The target is an XRE family transcriptional regulator from Pseudomonadota, possibly just one domain of it.

Target sequence: MTNFGKELRKIRLDLGITLYDMASAIGVSSAMLSSVETGKKPAPAQMVEQLASRYPQVKARYSEFASLADQTKTDVKVRLGSDQKANELAVAFARKFDELSAQDIQDLMAVFKRKP

Starting antibody Fv, with the heavy chain (HC) and light chain (LC) each numbered sequentially: VH: QVQLQQSGPELVKPGASVKISCKASGYTSTDYYINWVKQRPGQGLEWIGRIVLNDGHTNYSEKFKGKATLTADKSSSTAYMHLSSLTSVDSAVYFCARRNDVGTPEEDEIYWGQGTSVTVSS VL: DILLTQSPAILSVSPGERVSLSCRASQSVRKFLHWYQQRTNGSPRPLIKYATVLVSGIPSRFSGSGSGTDFTLNINSVESEDIADYFCQQHSGGPLTFGAGTKLELK

Structure prediction before any mutation:
């Protein structure tokens, strides 16, 4: 369960409501809210605002919940196959991502644009 | 099957304290909470508070702050309510009721204990 | 706290009659309302959850309707075993609150 999910569950338990009750109140399916809470899907952009409009406890901690929701969106999974060179590239990319210059990013994007 | 078994009747003197237990059986999840409810003879139901069994987090009705203290023992699946400084207005039947954090109305099963009678007599 | 007002306070009926019990909330509780039956010296028995969902094992003569602030419990054909008190309870969040109940009795 993500930190976003853990904090939402604490609010539900304090209010004496269920995951179904909360999902219904903000206009999403229980499956969607559960997937966001467990980290299977990133939080939709409007979800924190929808929660804040219904729950003063979220509104009072809006910036915290916004940060927790952003934590659900801070990474991308790349499925690694058996190609040793491709795997080396993926690892190097992950390790050096913060060190890429604007020119490096442009050059990498040009490589990807050549792929159909 | 989920069952809630409450401790037996209490007959006590004014000023005393009691501790009521609510033992849950048949549970497969730790994602639930116990509400405590008071019912005086011939009267409606009053919510006292709730406790999350898994971590002991509590929420109280303002009316019962200082009167009731809720605790839980996760290992035995038992919730407790301690009532202090008892007076005649505390004579009532006290119920525990369980609710789970669930994703559908069909899964939202509502279970009540059999009730515990507390009689405060001088 | 959300106030739940039930009417009538007492309802006298003959077996076979259709009855409707009212519960009105002081503010919207959407569909987050339960109905309970309580017999003398018994614990509350859930009948209807989420305003309209019949609890498993409850006879089909019971039904619930409504949303927001106005809710109704219906008993299509009252049986002698239905003589009890009936309460509504809201669970929209925070403190739980209960209606004062409707006492159903035989004529």
């Amino acid at each position: 369960m993500t930190n976003f999910g853990k904090e939402l569950r604490k609010i539900r338990l304090d209010l004496g409501i269920t995951l179904y009750d909360m999902a219904s109140a903000i206009g999403v399916s229980s499956a969607m809210l559960s997937s966001v809470e467990t980290g299977k899907k990133p939080a939709p952009a409007q979800m924190v605002e929808q929660l804040a409009s219904r729950y003063p406890q979220v509104k009072a901690r809006y910036s915290e919940f916004a940060s927790l929701a952003d934590q659900t969106k801070t990474d991308v999974k790349v499925r690694l196959g058996s190609d040793q060179k491709a795997n080396e590239l993926a690892v190097a990319f992950a390790r050096k991502f913060d060190e890429l210059s604007a020119q490096d990013i442009q050059d990498l994007m040009a490589v990807f644009k050549r792929k159909p | 099957q989920v069952q809630l078994q409450q401790s037996g009747p209490e007959l006590v003197k004014p000023g005393a304290s009691v501790k009521i237990s609510c033992k849950a059986s048949g549970y497969t999840s730790t994602d639930y909470y116990i509400n405590w409810v008071k019912q005086r003879p011939g009267q409606g139901l009053e919510w006292i508070g709730r406790i999350v069994l898994n971590d002991g987090h509590t929420n109280y009705s303002e009316k019962f702050k200082g009167k009731a203290t809720l605790t839980a023992d996760k290992s035995s699946s038992t919730a407790y309510m301690h009532l202090s400084s008892l007076t005649s207005v505390d004579s009532a039947v006290y119920f525990c009721a369980r609710r789970n954090d669930v994703g559908t109305p069909e899964e939202d099963e509502i279970y009540w204990g059999q009730g515990t009678s507390v009689t405060v007599s001088s | 706290d959300i106030l739940l007002t039930q009417s009538p306070a007492i309802l006298s009926v003959s077996p076979g009659e259709r009855v409707s019990l009212s519960c009105r909330a002081s503010q919207s509780v959407r569909k987050f309302l339960h109905w309970y039956q309580q017999r003398t010296n018994g614990s509350p028995r859930p009948l209807i959850k989420y305003a309209t969902v019949l609890v498993s094992g409850i006879p089909s003569r019971f039904s619930g309707s409504g949303s927001g602030t106005d809710f109704t419990l219906n008993i299509n054909s009252v049986e002698s075993e239905d003589i009890a008190d009936y309460f509504c309870q809201q669970h929209s969040g925070g403190p739980l609150t209960f209606g004062a109940g409707t006492k159903l009795e035989l004529k």

All structures here are predicted, and every binding outcome is computed from them rather than measured.

Round 1 is LC S92T, and predicted engagement of the target intensifies. This CDR-L3 residue only grazes target I17, whether it is serine or threonine. The new contact appears elsewhere, a hydrogen bond from HC N59 to target D14. The extra methyl group might settle the loop, but the local contacts don't explain the gain. This variant becomes the working design.

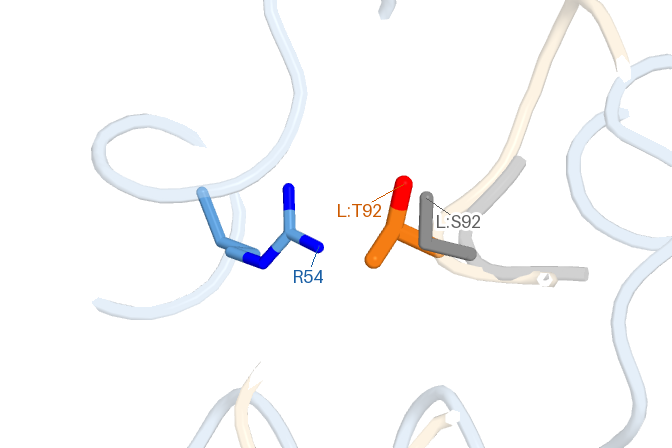
LC S92T near target R54, with the old side chain in gray, the new one in orange and target residues in blue. Dashes in these pictures mark polar contacts in a single prediction; the discussion ignores those that don't recur across predictions.

Round 2 tries HC R50H with LC F32W/Y50F, which may leave the binder far less potent than the working design. The variant has no reliable docked position, so we can only look at what it gives up. HC R50 hydrogen-bonds to the target backbone at D14 and L15, which a shorter histidine may not reach. LC F32 lies against target D21, S24 and A25, where tryptophan needs more room. LC Y50 hydrogen-bonds to target D21 through a hydroxyl that phenylalanine lacks. Any of these could be responsible, and none is kept.

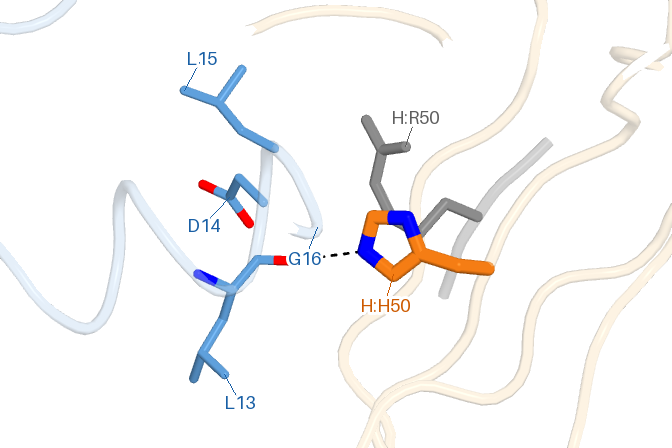
HC R50H beside target L13, D14, L15 and G16.

Round 3 brings HC D31N/V52I/N100L, and the predicted binding verdict is unfavorable. In CDR-H1, HC D31 forms a salt bridge with target R9, while asparagine offers a neutral hydrogen bond. HC I52 touches target L13 just as valine does, and HC position 100 stays at the fringe of target T18. HC N59 also loses its hydrogen bonds to target D14. Weaker polar pairing is a plausible cause, and the mutations are dropped.

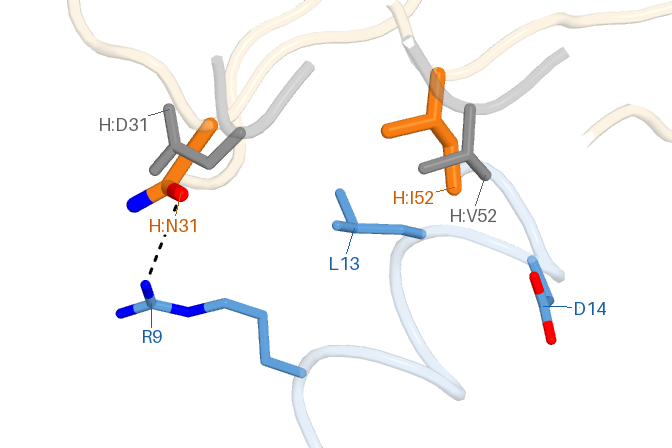
HC D31N/V52I with target R9, L13 and D14.

Round 4, HC D31Y/V52F with LC H91R, is predicted to be a much weaker binder than the working design. The model cannot place it with confidence. Tyrosine removes the charge that pairs with target R9, and phenylalanine adds a ring where valine meets target L13. LC H91 hydrogen-bonds to target D21, and although arginine could in principle pair with that acid, it is much longer. Crowding is a reasonable guess, and the set is discarded.

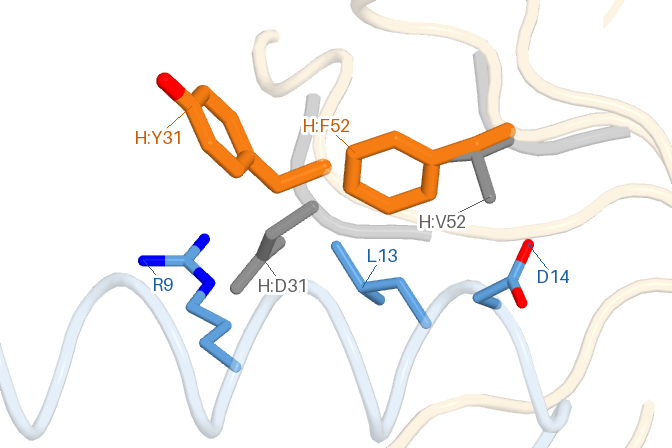
HC D31Y/V52F laid onto the earlier design's pose, near target R9, L13 and D14.

Round 5 tests LC H91F alone, and modelled engagement wanes. Phenylalanine still touches target D21 but cannot hydrogen-bond to it as histidine does. The bonds from HC N59 to target D14 disappear too. A carboxylate next to a nonpolar ring is poorly compensated for the water it loses, which probably contributes. The histidine stays.

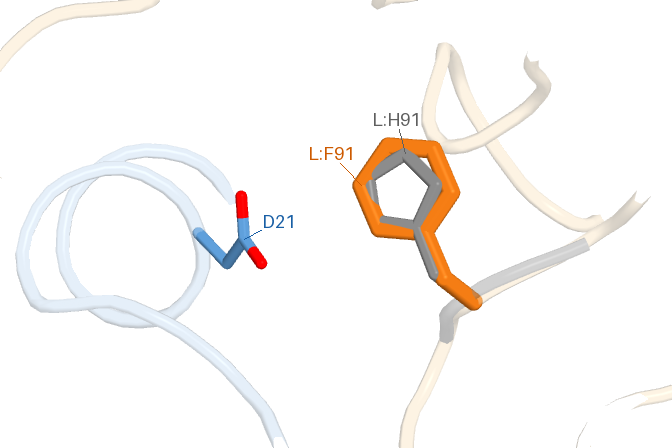
LC H91F next to target D21.

Round 6 combines HC V52I with LC H91Y/G93A and may make the binder far less potent. No dependable complex emerges. In the working design, HC V52 contacts target L13, LC H91 bonds to target D21, and LC G93 skims target L15 and I17. Since HC V52I still allows docking in round 3, suspicion falls more on CDR-L3, where tyrosine adds bulk and alanine restricts the backbone. All three are left behind.

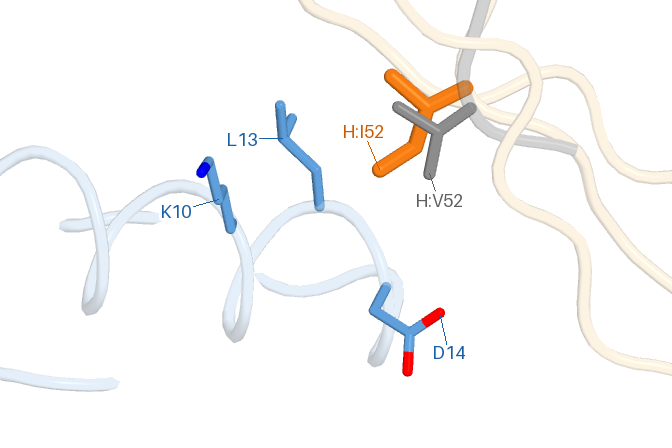
HC V52I laid onto the earlier design's pose, near target K10, L13 and D14.

For round 7, HC D31Q with LC Y50K/T92I, the computed verdict is unfavorable. Glutamine reduces the salt bridge with target R9 to a hydrogen bond, although HC D55 picks up a salt bridge to that arginine. In CDR-L2, lysine keeps contact with target Y20 but loses the tyrosine's packing and hydrogen bond with target D21. Notice that a positive charge near an acid doesn't guarantee an ion pair. LC position 92 remains marginal, and the working design stands.

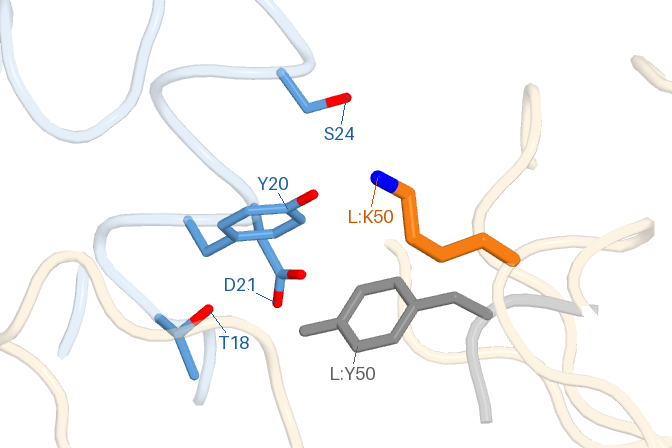
LC Y50K with target T18, Y20, D21 and S24.

Round 8, HC Y33N/D108A with LC F32Y, comes out as a far weaker predicted binder. Its placement is too uncertain to read contacts from. HC Y33 covers target L13, G16 and I17 and bonds to the backbone there, and asparagine has much less surface to offer. LC F32Y adds a hydroxyl to the ring lying against the target helix around S24. Removing HC D108 should ease repulsion with target D21, but any benefit is hidden in this combination, which is not kept.

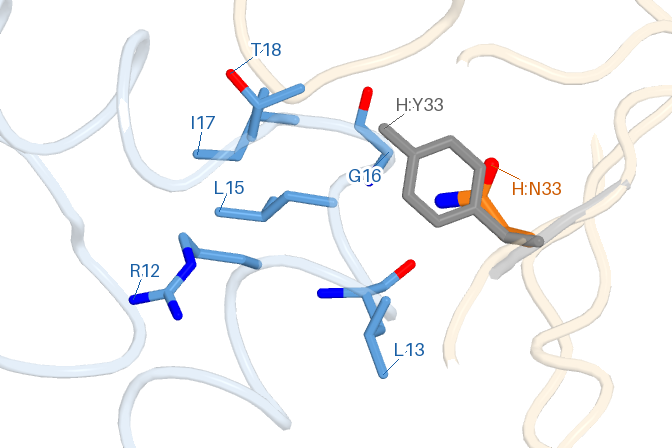
HC Y33N laid onto the earlier design's pose, facing target R12, L13, G16 and I17.

With HC D101P and LC G93H/G94L in round 9, predicted engagement falls sharply. Again there is no trustworthy docking. In CDR-H3, HC D101 makes a salt bridge with target R12 and a hydrogen bond to the backbone of target L19, and proline's side chain can do neither. LC G94 bonds backbone to backbone with target L15, a close approach that may depend on small, flexible residues at LC 93 and 94. The working design keeps its aspartate and glycines.

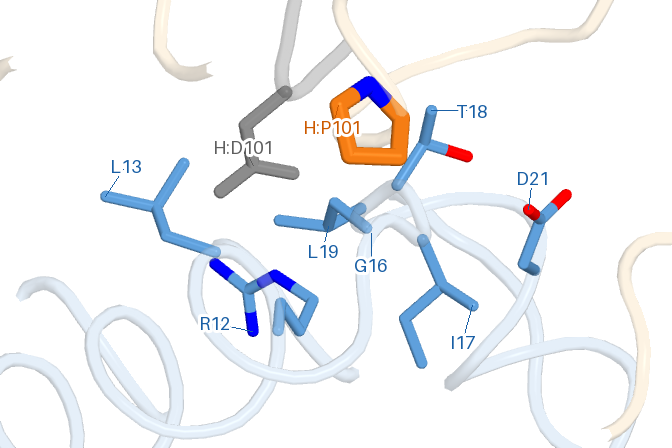
HC D101P laid onto the earlier design's pose, near target R12, T18 and L19.

Round 10 introduces HC Y33F/V102T with LC R30L, which may render the binder far more potent. HC F33 gives up the tyrosine's backbone hydrogen bonds but still rests on target G16 and I17. HC position 102 moves from target T18 to R9 and L13, gaining a backbone hydrogen bond to target R12 and keeping the one to L19. HC E107 now meets target Y20, so CDR-H3 seems to have reseated.

In CDR-L1, leucine trades the arginine's hydrogen bond to the target S24 backbone for packing against target A25 and R54. LC R30 sits close to that R54 in the starting design, so relief of charge repulsion may help. The credit can't be divided, and all three mutations enter the working design.

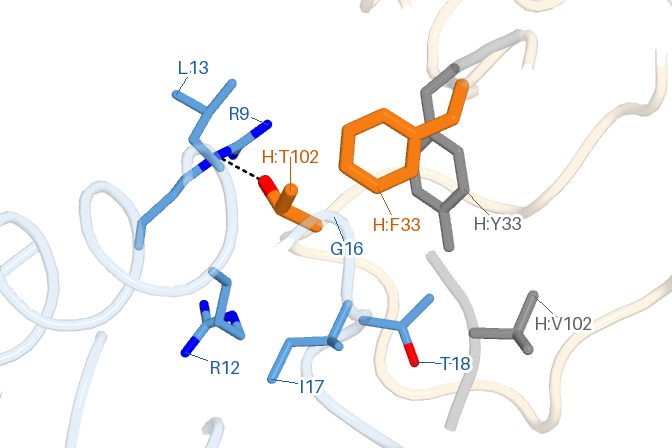
HC V102T and Y33F with target R9, R12, L13, G16 and I17, the old binder laid onto the new pose.

Round 11 is HC H57Y, with an unfavorable predicted verdict. Both rings in CDR-H2 contact target L13, but only histidine hydrogen-bonds to target D14. CDR-H3 also shifts: HC D101 and G103 gain contacts, while HC R99 and T102 lose hydrogen bonds to target G16 and R12. The smaller polar ring appears to suit this spot better, so it stays.

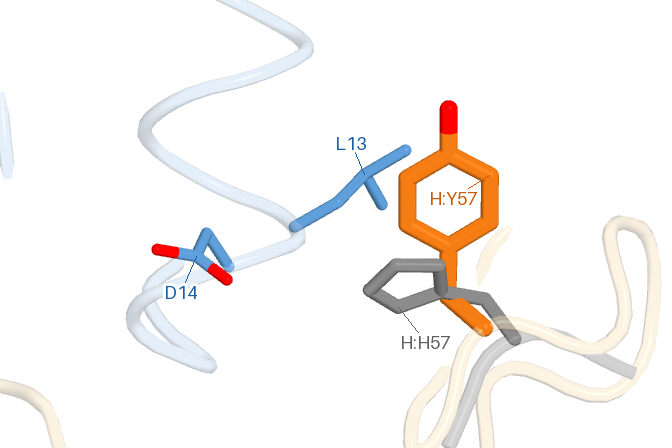
HC H57Y beside target L13 and D14.

In round 12, HC E107D is a weaker binder in the model. Glutamate leans against target Y20, whereas aspartate, one methylene shorter, makes no consistent contact with the target. Other contacts reshuffle, and HC T102 loses its bond to target R12. With the charge unchanged, reach is the likely issue. Glutamate is retained.

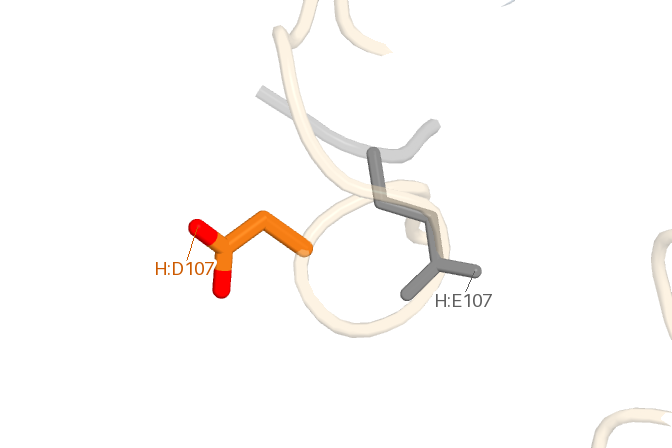
HC E107D with the old binder laid onto the new pose and no target residue close enough to draw.

Round 13 makes HC T102V/T104S/P105E, and predicted engagement intensifies. The restored valine keeps the backbone bonds to target R12 and L19 and nestles against target R9, R12 and L13, so that arrangement doesn't need threonine. HC S104 goes from a glancing contact to lying against target T18 and pairing with the backbone of target L19 and Y20. HC E105 preserves proline's contacts with target S30 and extends to target S34 with a hydrogen bond. LC K31 also gains a hydrogen bond to target Y20. A better seated CDR-H3 is the likely explanation, and the three are carried forward together.

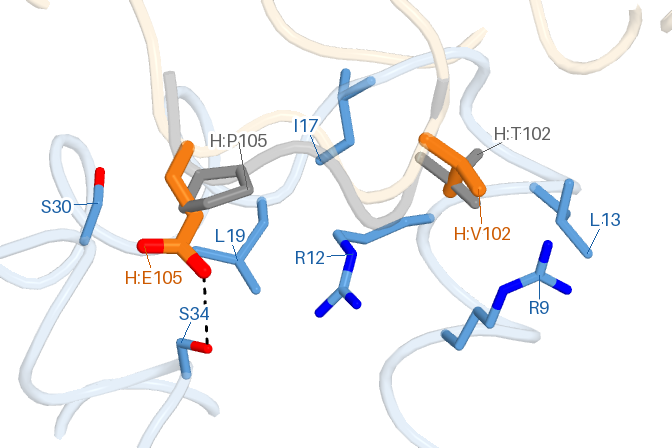
HC T102V and P105E with target R9, R12, L13, L19, S30 and S34.

Round 14, HC F33R/E107G with LC K31N, may render the binder less potent. Arginine hydrogen-bonds to the target G16 backbone but loses the ring's packing across target L13, G16 and I17. HC E107 and LC K31 both flank target Y20 and hydrogen-bond to it, and their shorter replacements give that up. The loss could come from either patch, and the working design is unchanged.

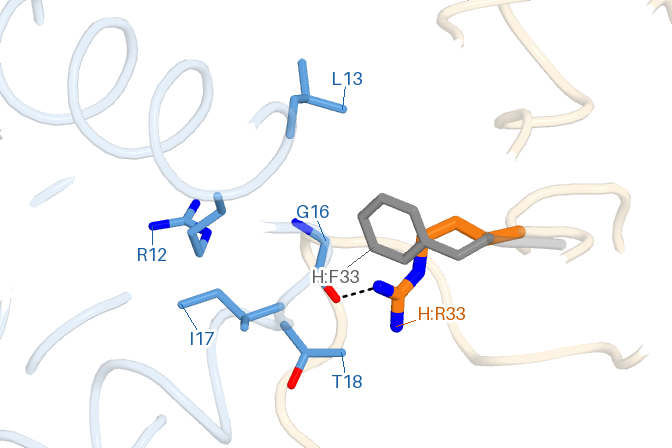
HC F33R facing target R12, L13, G16, I17 and T18.

For round 15, HC E107D with LC L30T/F32R, the predicted verdict is strongly unfavorable. The model finds no convincing way to dock it. HC E107D repeats the shortening that loses target Y20 in round 12. Threonine offers less nonpolar surface than leucine to target A25 and R54, and arginine replaces the ring against target D21, S24 and A25 with a flexible, charged chain. None is adopted.

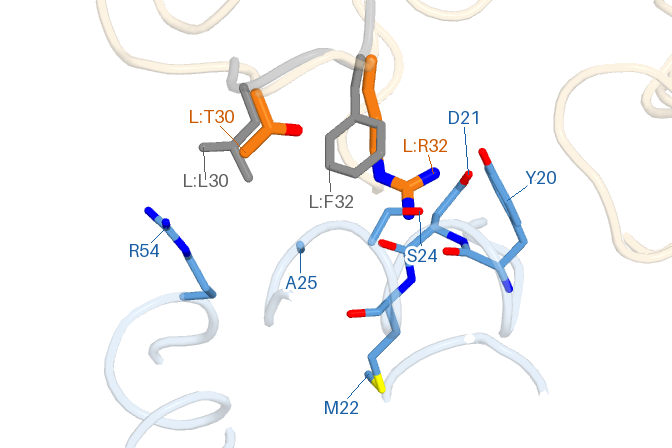
LC F32R and L30T laid onto the earlier design's pose, near target D21, S24, A25 and R54.

The best design overall is the one from round 13. It carries HC Y33F/T104S/P105E and LC R30L/S92T, has a confidently modelled interface, and is predicted to bind far better than the start.

Final sequence: VH: QVQLQQSGPELVKPGASVKISCKASGYTSTDYFINWVKQRPGQGLEWIGRIVLNDGHTNYSEKFKGKATLTADKSSSTAYMHLSSLTSVDSAVYFCARRNDVGSEEEDEIYWGQGTSVTVSS VL: DILLTQSPAILSVSPGERVSLSCRASQSVLKFLHWYQQRTNGSPRPLIKYATVLVSGIPSRFSGSGSGTDFTLNINSVESEDIADYFCQQHTGGPLTFGAGTKLELK

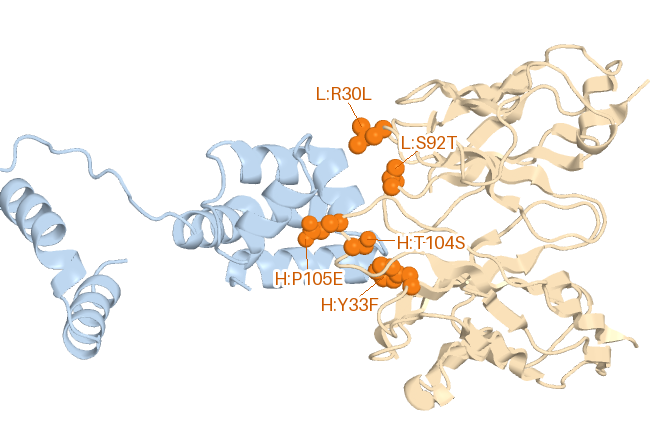
The whole final complex, with the target in pale blue, the binder in pale orange and side chains that differ from the start as orange spheres.

So what does this target want? Around its exposed G16 and I17 loop, the predictions favor an aromatic ring at HC 33, with HC R50, HC R99 and LC G94 bonding to the target backbone. They favor polar partners for the target's acids: HC H57 and N59 for D14, and HC R99 and LC Y50 for D21, with histidine kept at LC 91. In CDR-H3, they favor HC V102 and a small HC S104 pairing with the backbone around target L19, plus glutamates at HC 105 and 107 long enough to reach target S34 and Y20. LC K31 also holds Y20, while nonpolar LC L30 and F32 cover the target helix around A25.

The clearest things to avoid, from single mutations, are larger, less polar rings at HC 57 or LC 91 and a shorter acid at HC 107. The predictions also lean against replacing LC F32, enlarging the CDR-L3 glycines, losing the ring at HC 33 or putting a positive charge near target R54, though those lessons rest on combined mutations and are less certain.